# Nanobody mutations against an antibiotic biosynthesis monooxygenase

The target is an antibiotic biosynthesis monooxygenase from Methylobacteriaceae, and the sequence used may be one domain of it. The binder is a nanobody of 120 residues. Structures and outcomes alike are computed here; nothing was measured in a lab.

Target sequence: MKSNTRKQVEAEIIRTMAEAQDAGLGDGIEAARRAFPGVPDVVLYECWTNLDTQRTEAWWQTIERTIDVEVIRSALQATGQTPT

Starting nanobody: QVKLQQSGGGLVQPGGSLRLSCAASESISNAKAVGWYRQAPGNQRELVATILKSGLIFYADSVKGRFTISRDNAKNTVYLQMNNLEPGDTAVYYCNLRRRPGGFPTEVYWGQGTQVTVSS

The two are predicted to dock like this:
Amino acid sequence: MKSNTRKQVEAEIIRTMAEAQDAGLGDGIEAARRAFPGVPDVVLYECWTNLDTQRTEAWWQTIERTIDVEVIRSALQATGQTPT
Amino acid sequence: QVKLQQSGGGLVQPGGSLRLSCAASESISNAKAVGWYRQAPGNQRELVATILKSGLIFYADSVKGRFTISRDNAKNTVYLQMNNLEPGDTAVYYCNLRRRPGGFPTEVYWGQGTQVTVSS
Repeated sequence: MKSNTRKQVEAEIIRTMAEAQDAGLGDGIEAARRAFPGVPDVVLYECWTNLDTQRTEAWWQTIERTIDVEVIRSALQATGQTPT
Repeated sequence: QVKLQQSGGGLVQPGGSLRLSCAASESISNAKAVGWYRQAPGNQRELVATILKSGLIFYADSVKGRFTISRDNAKNTVYLQMNNLEPGDTAVYYCNLRRRPGGFPTEVYWGQGTQVTVSS
């Protein structure tokens, strides 16, 4: 099921989970169940793993920006290796 | 790096039972999720069952009431008890571990796979 409507619903589920996590309410799955009661559990879990992947990528981007000035430049100069 | 060693599986008749095991080389007590996926030929890998760190358990609708996931943290092992097996359960079953040992990033590990065949 790959419709535009499915993608919109999945985005709203992910947003609901993210808001619950940011509020300290655990993984956000119960909040999503309450907000989207017709969604099968496997879809909720898939959304949860997608959110976790998105946050891991955001974490890497933050790490790169936070330490890229001196640490990454110094490491690249010393080893000759360039991350892409 | 975590290694996941799977055991169990094989050939059974419809209505039979099997128990799959997955032993991790490191502790699973703080894993974000441990669980089982399966893949039949020509299909995408799909969730079967998973246990979250919180203890929340998910099952695919197709296996609810027939399969039971459990874990033994002392043995670093996750199990899948499969009862009342049907030909549609025929697939390669994969153990999956999702963990975050240093806060971030999340690490994802897969077992080697084990064949389950349900046929008369």

Numbering simply runs along each chain as shown, so it will not match the usual antibody schemes.

The target site is mostly helical. It mixes aromatic residues (Tyr45, Trp48, Trp59, Trp60) with acidic ones (Asp27, Glu30, Asp41, Asp52), plus smaller neighbors such as Ile29, Val42, Thr49 and Thr56. On paper, that surface could suit both greasy and positively charged side chains.

Each design below was compared with the template, meaning the best design so far.

## Phenylalanine in place of Pro105

This CDR3 mutation is predicted to bind worse, so the template kept its proline. Phenylalanine swaps a compact, rigid residue for a large aromatic one. The model gave no dependable placement on the target for either version, so there are no contacts to explain the result.

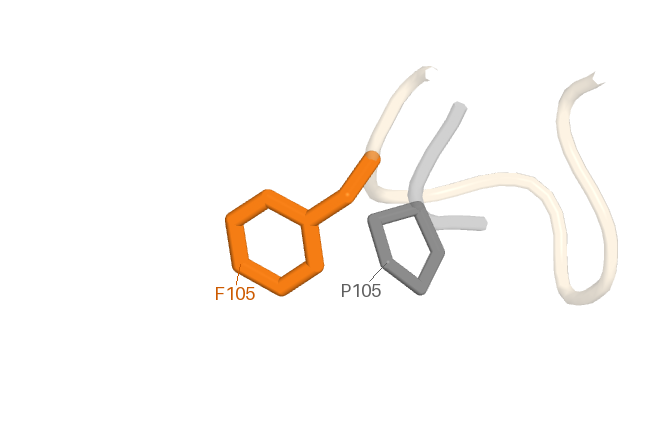
Phenylalanine in place of Pro105, with the old binder laid onto the new pose; the old side chain is gray, the new one orange, and no target residue is close enough to be drawn in blue. In every panel, a dashed line is a polar contact in that particular model; only those that persist from model to model count as bonds in the text.

## Arginine in place of Lys32, valine in place of Pro105

The predicted effect of this pair is negative, and neither mutation was carried forward. The first, in CDR1, keeps the positive charge; the second, in CDR3, trades proline for a branched greasy residue. Placement on the target was still unreliable before and after, so the decline can be neither explained nor assigned to one mutation.

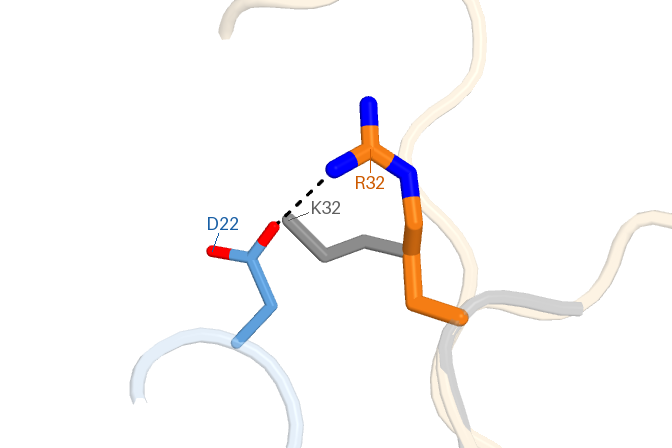
Arginine in place of Lys32, with the old binder laid onto the new pose and the target's Asp22 drawn.

## Methionine in place of Leu52, phenylalanine in place of Tyr59

With these two CDR2 mutations, the design is predicted to bind better, and both entered the template. The model now had a usable placement. Met52 lay against the target's Asp27, Ile29, Tyr45 and Trp48, while Phe59 only grazed Val42. Methionine is long, flexible and greasy, which plausibly suits the Ile29, Tyr45 and Trp48 part of that surface. Still, the mutations came together, and the old side chains had no reliable contacts to compare, so the credit stays shared.

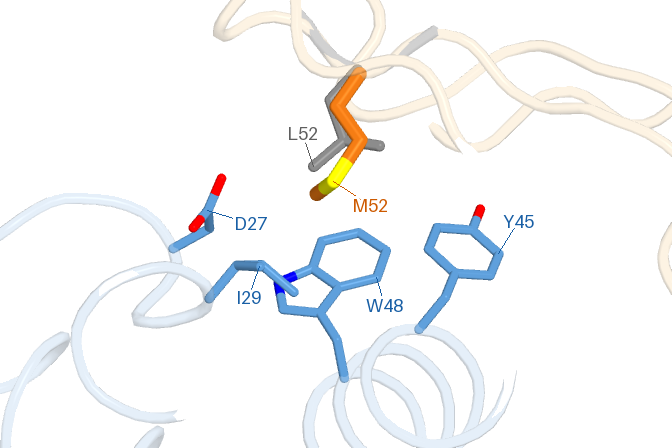
Methionine in place of Leu52, near the target's Asp27, Ile29, Tyr45 and Trp48.

## Serine in place of Thr106

Made alone in CDR3, this mutation is predicted to bind better, and serine was kept. Thr106 had hydrogen-bonded to the target's Asp52 and rested against it, while its backbone hydrogen-bonded to Thr56. Ser106 kept both hydrogen bonds but gave up the extra contact with Asp52. Nearby, the binder's Arg98 moved against Asp52, and Arg100 lost its salt bridge with that residue. One likely reason for the gain is size: serine keeps the polar hydroxyl without threonine's methyl group, which may leave more room around Asp52.

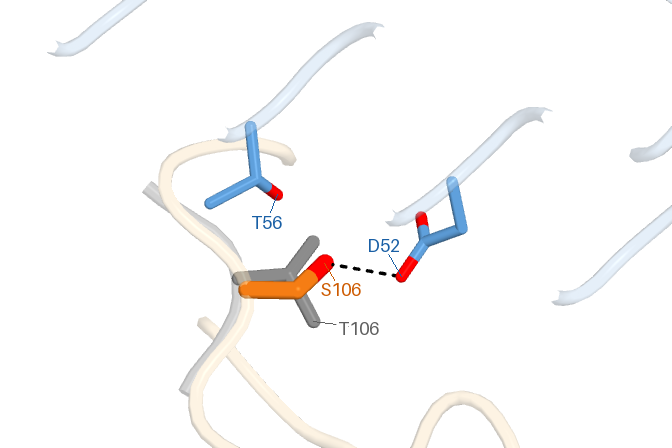
Serine in place of Thr106, near the target's Asp52 and Thr56.

## Leucine in place of Phe59, leucine in place of Arg98

This design is predicted to bind much worse, and the template was unchanged. In CDR2, Leu59 touched the target about as lightly as Phe59 had, near Asp41 and Val42. The larger change was in CDR3. Arg98 had contacted Trp48, Thr49 and Asp52 and formed a salt bridge with Asp52; Leu98 kept only Trp48. The binder's Arg100 picked up a salt bridge with Asp52, but Lys32 lost its own. Losing a positive charge beside an acidic residue probably hurt, although the pair does not isolate it.

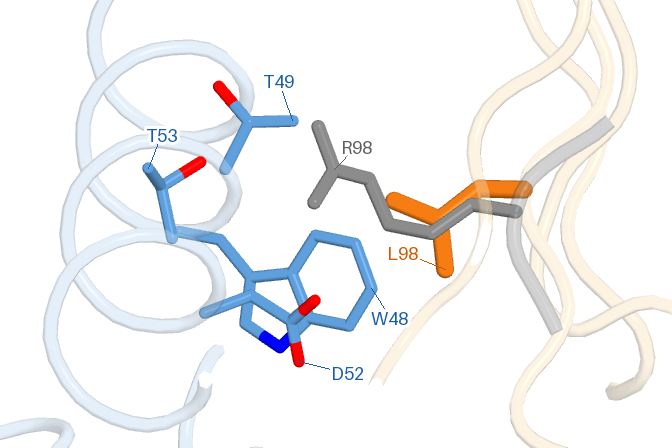
Leucine in place of Arg98, near the target's Trp48, Thr49, Asp52 and Thr53.

## Phenylalanine in place of Ala33, histidine in place of Ser106

The predicted effect is strongly negative, so Ala33 and Ser106 stayed. In the template, Ala33 of CDR1 sat against the target's Tyr45 and Trp48, and Ser106 of CDR3 made its hydrogen bonds to Asp52 and Thr56. With both mutations in, the model lost any trustworthy placement. Both new side chains are much bulkier, so crowding is a reasonable guess, but which one did the damage is unknown.

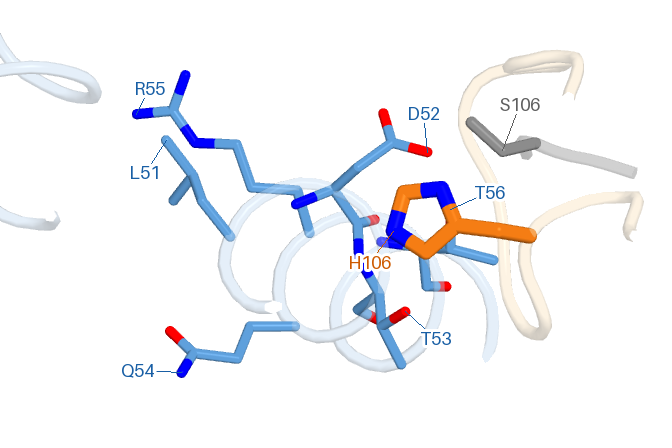
Histidine in place of Ser106, laid onto the earlier design's pose, near the target's Leu51, Asp52, Thr53, Gln54, Arg55 and Thr56.

## Leucine in place of Phe104, threonine in place of Pro105

These neighboring CDR3 mutations are together predicted to bind worse, and neither was kept. Phe104 had contacted the target's Asp52, Arg55, Thr56 and Trp59; Leu104 reached only Trp59. Pro105 had rested on Trp59 and Trp60, whereas Thr105 met Thr56 and Trp59. A salt bridge gained between the binder's Arg100 and Asp52 did not make up the difference. The reduced contact around position 104 may have contributed.

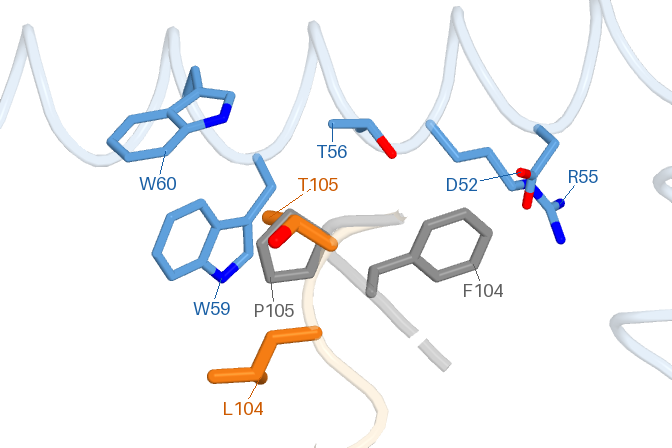
Leucine in place of Phe104 and threonine in place of Pro105, near the target's Asp52, Arg55, Thr56, Trp59 and Trp60.

## Tyrosine in place of Phe58

On its own, this CDR2 mutation is predicted to bind worse, and Phe58 remained. Phe58 had sat against the target's Ile29, Asp41 and Tyr45. Tyr58 held on to Ile29 and Asp41, lost Tyr45 and gained a hydrogen bond to Glu30, while the binder's Leu56 also came into contact with Glu30. Counting new contacts would suggest a gain, so they do not explain the result.

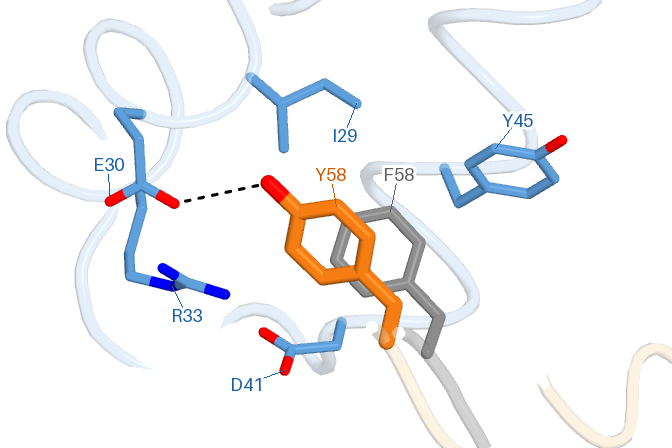
Tyrosine in place of Phe58, near the target's Ile29, Glu30, Arg33, Asp41 and Tyr45.

## Lysine in place of Ser54, threonine in place of Arg98

Much worse predicted binding followed from this pair, and the template stood. Ser54, in CDR2, had only brushed the target's Asp27, and Lys54 found no lasting partner. In CDR3, Thr98 touched Trp48 and Asp52 only weakly and could not replace Arg98's salt bridge with Asp52. The binder's Lys32 lost its salt bridge there too, though Arg100 gained one. The missing charge at position 98 is a plausible cause, with Lys54 not ruled out.

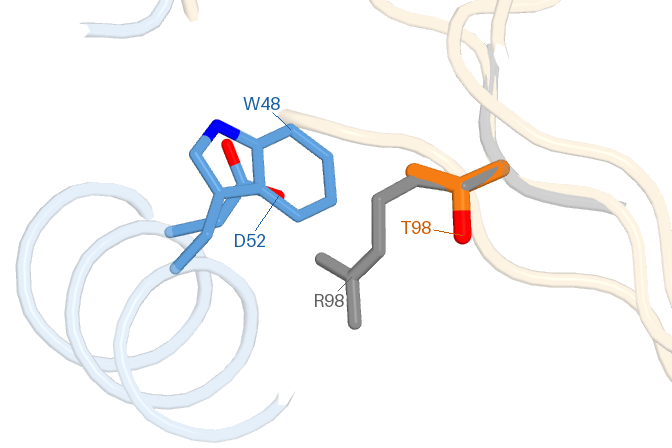
Threonine in place of Arg98, with the old binder laid onto the new pose, near the target's Trp48 and Asp52.

## Tyrosine in place of Phe58, alanine in place of Phe104

The pair is predicted to bind worse than the template, which kept both phenylalanines. Tyr58 again hydrogen-bonded to the target's Glu30 and gave up Tyr45. In CDR3, Ala104 is far smaller than phenylalanine: contacts with Asp52, Arg55 and Thr56 vanished, leaving a faint touch on Trp59. Since tyrosine at 58 was already unfavorable alone in this template, the share due to alanine cannot be read off.

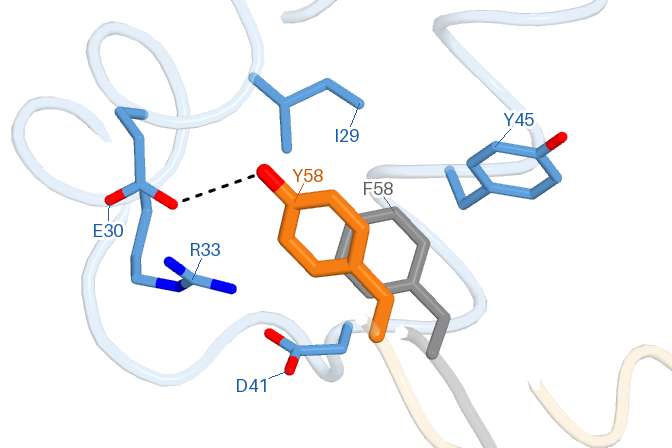
Tyrosine in place of Phe58, near the target's Ile29, Glu30, Arg33, Asp41 and Tyr45.

## Asparagine in place of Phe58, arginine in place of Pro105

Here the predicted effect is strongly negative, and both mutations were dropped. Phe58 had been in contact with the target's Ile29, Asp41 and Tyr45, and Pro105 with Trp59 and Trp60. The new design had no dependable placement. Asparagine removes a greasy aromatic ring, and arginine puts a long charged chain where a compact proline sat; either could be to blame.

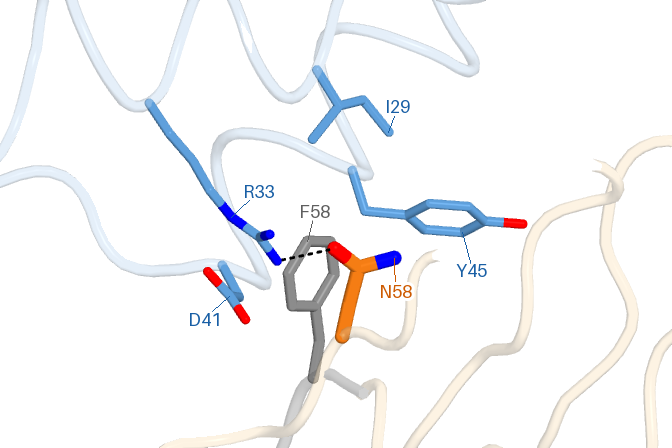
Asparagine in place of Phe58, near the target's Ile29, Arg33, Asp41 and Tyr45.

## Glutamate in place of Met52

This single CDR2 mutation is predicted to bind much worse, so Met52 stayed. Methionine had covered the target's Asp27, Ile29, Tyr45 and Trp48. Glu52 lost those contacts and placed its negative charge near Asp27, which is also negative. The binder's Lys32 shifted its salt bridge from Asp52 to Asp27, and Thr50 lost its hydrogen bond to Tyr45. Charge repulsion and the loss of greasy contact are the likely reasons, and no second mutation clouds the picture.

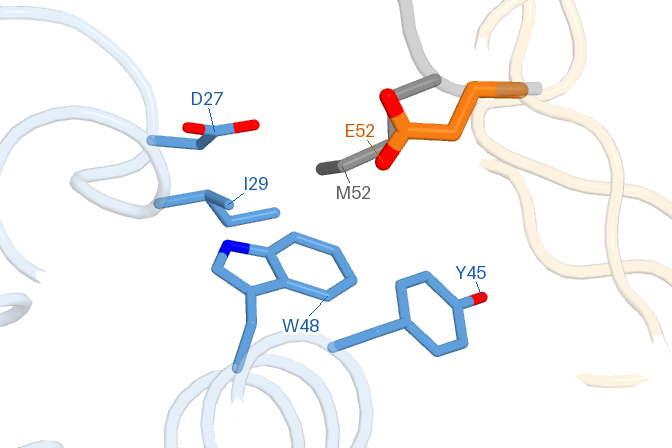
Glutamate in place of Met52, near the target's Asp27, Ile29, Tyr45 and Trp48.

## Valine in place of Thr50, tyrosine in place of Phe58

Together, these CDR2 mutations are predicted to bind better, and both joined the template. Val50 gave up threonine's hydrogen bond to the target's Tyr45 but still rested against that ring. Tyr58 contacted Ile29, Arg33 and Asp41 and hydrogen-bonded to Glu30. The binder's Leu56 met Glu30, and Lys64 formed a salt bridge with Asp41. Tyrosine at 58 had been unfavorable alone in the same template, so the benefit depended on valine being present. Valine was not tested alone, so its own effect is unknown.

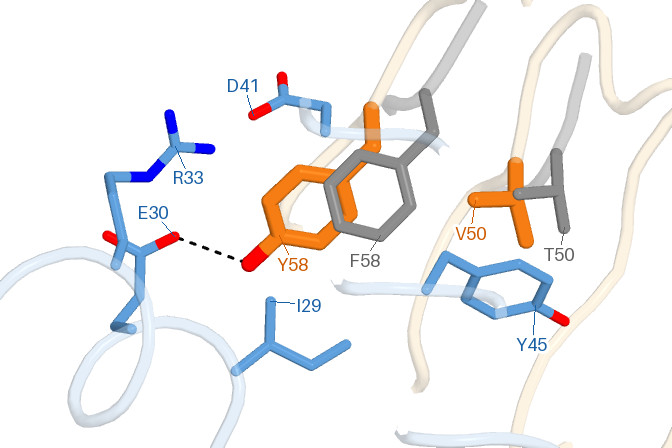
Valine in place of Thr50 and tyrosine in place of Phe58, near the target's Ile29, Glu30, Arg33, Asp41 and Tyr45.

## Tyrosine in place of Ser54, leucine in place of Phe104

Much worse binding is predicted for this pair, and neither mutation was retained. Tyr54 in CDR2 found no steady partner on the target. In CDR3, Leu104 contacted Trp59, just as Phe104 did in the current template. The listed contacts therefore do not account for so large a drop.

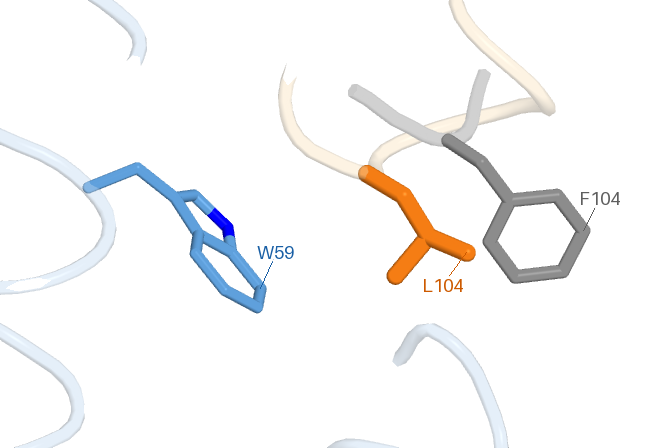
Leucine in place of Phe104, near the target's Trp59.

## Glycine in place of Arg98, tyrosine in place of Gly103

For this CDR3 pair the predicted effect is strongly negative, and the template kept Arg98 and Gly103. Arg98 had rested on the target's Trp48 and Thr49 and formed a salt bridge with Asp52; Gly103 had no steady contact. The new design lost its reliable placement. Glycine has no side chain to supply the charge, a probable factor, but the bulky Tyr103 may have mattered as well.

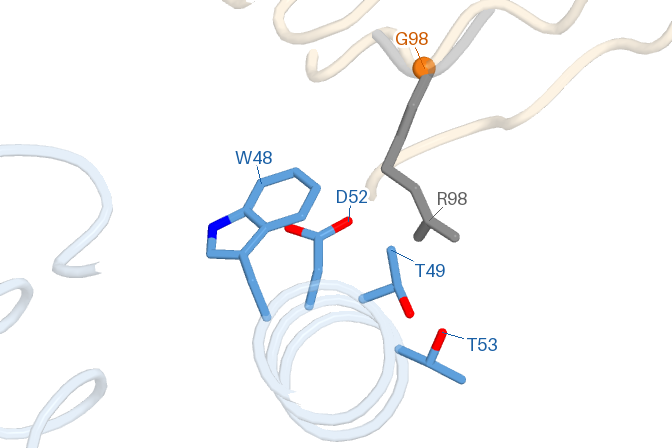
Glycine in place of Arg98, laid onto the earlier design's pose, near the target's Trp48, Thr49, Asp52 and Thr53.

## Aspartate in place of Leu56, isoleucine in place of Phe104

This design is predicted to bind better, and both mutations were carried into the template. In CDR2, Leu56 had rested against the target's Glu30; Asp56 instead sits near it with the same negative charge, which looks unfavorable. In CDR3, Ile104 contacted both Trp59 and Trp60, where Phe104 had met only Trp59, while the binder's Pro105 let go of Trp60. Greasy contact with the two tryptophans may have helped, but the pair leaves each mutation's share open.

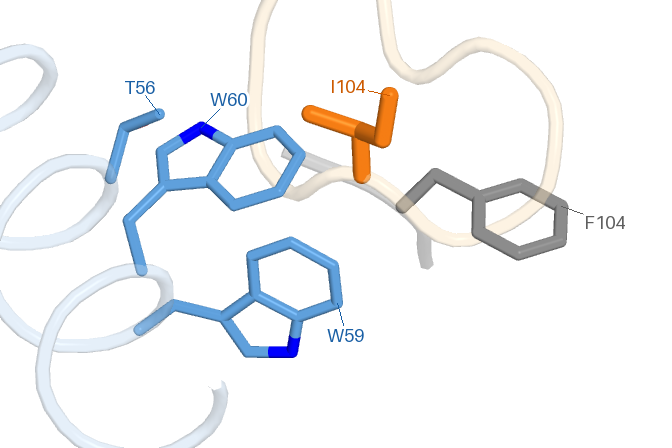
Isoleucine in place of Phe104, near the target's Thr56, Trp59 and Trp60.

## The final design

That last template is the best design overall, predicted to bind much better than the start. It carries Val50, Met52, Asp56, Tyr58, Phe59, Ile104 and Ser106.

Final nanobody: QVKLQQSGGGLVQPGGSLRLSCAASESISNAKAVGWYRQAPGNQRELVAVIMKSGDIYFADSVKGRFTISRDNAKNTVYLQMNNLEPGDTAVYYCNLRRRPGGIPSEVYWGQGTQVTVSS

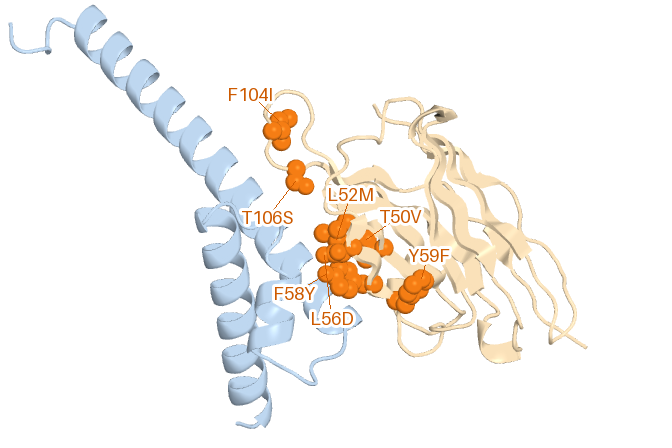
The whole final complex, with the target in pale blue, the binder in pale orange, and the side chains that differ from the start as orange spheres.

## What this target wants from a binder

The predictions favor a greasy, uncharged CDR2 center. Met52 covers the target's Ile29, Tyr45 and Trp48, and glutamate there was clearly unfavorable. Val50 and Tyr58 work as a pair beside Tyr45 and Glu30; tyrosine at 58 without valine was not favored.

Around the target's Asp52, they favor positive charge and a small polar group. Lys32 and Arg98 both form salt bridges with it, and every design lacking Arg98 was predicted to be much worse, though always with a second mutation present. Ser106 beat threonine in a clean comparison. Small Ala33 also fits against Tyr45 and Trp48; bulk at 33 and 106 was tried only jointly, and went badly.

Near Trp59 and Trp60, the compact Pro105 outlasted every replacement tried, and Ile104 is the present choice at its neighbor, with its credit shared with Asp56. That aspartate, close to Glu30, is better read as tolerated than as a rule. What to avoid, then, is negative charge near Asp27, loss of the arginine at 98, and, more tentatively, large side chains at tight positions.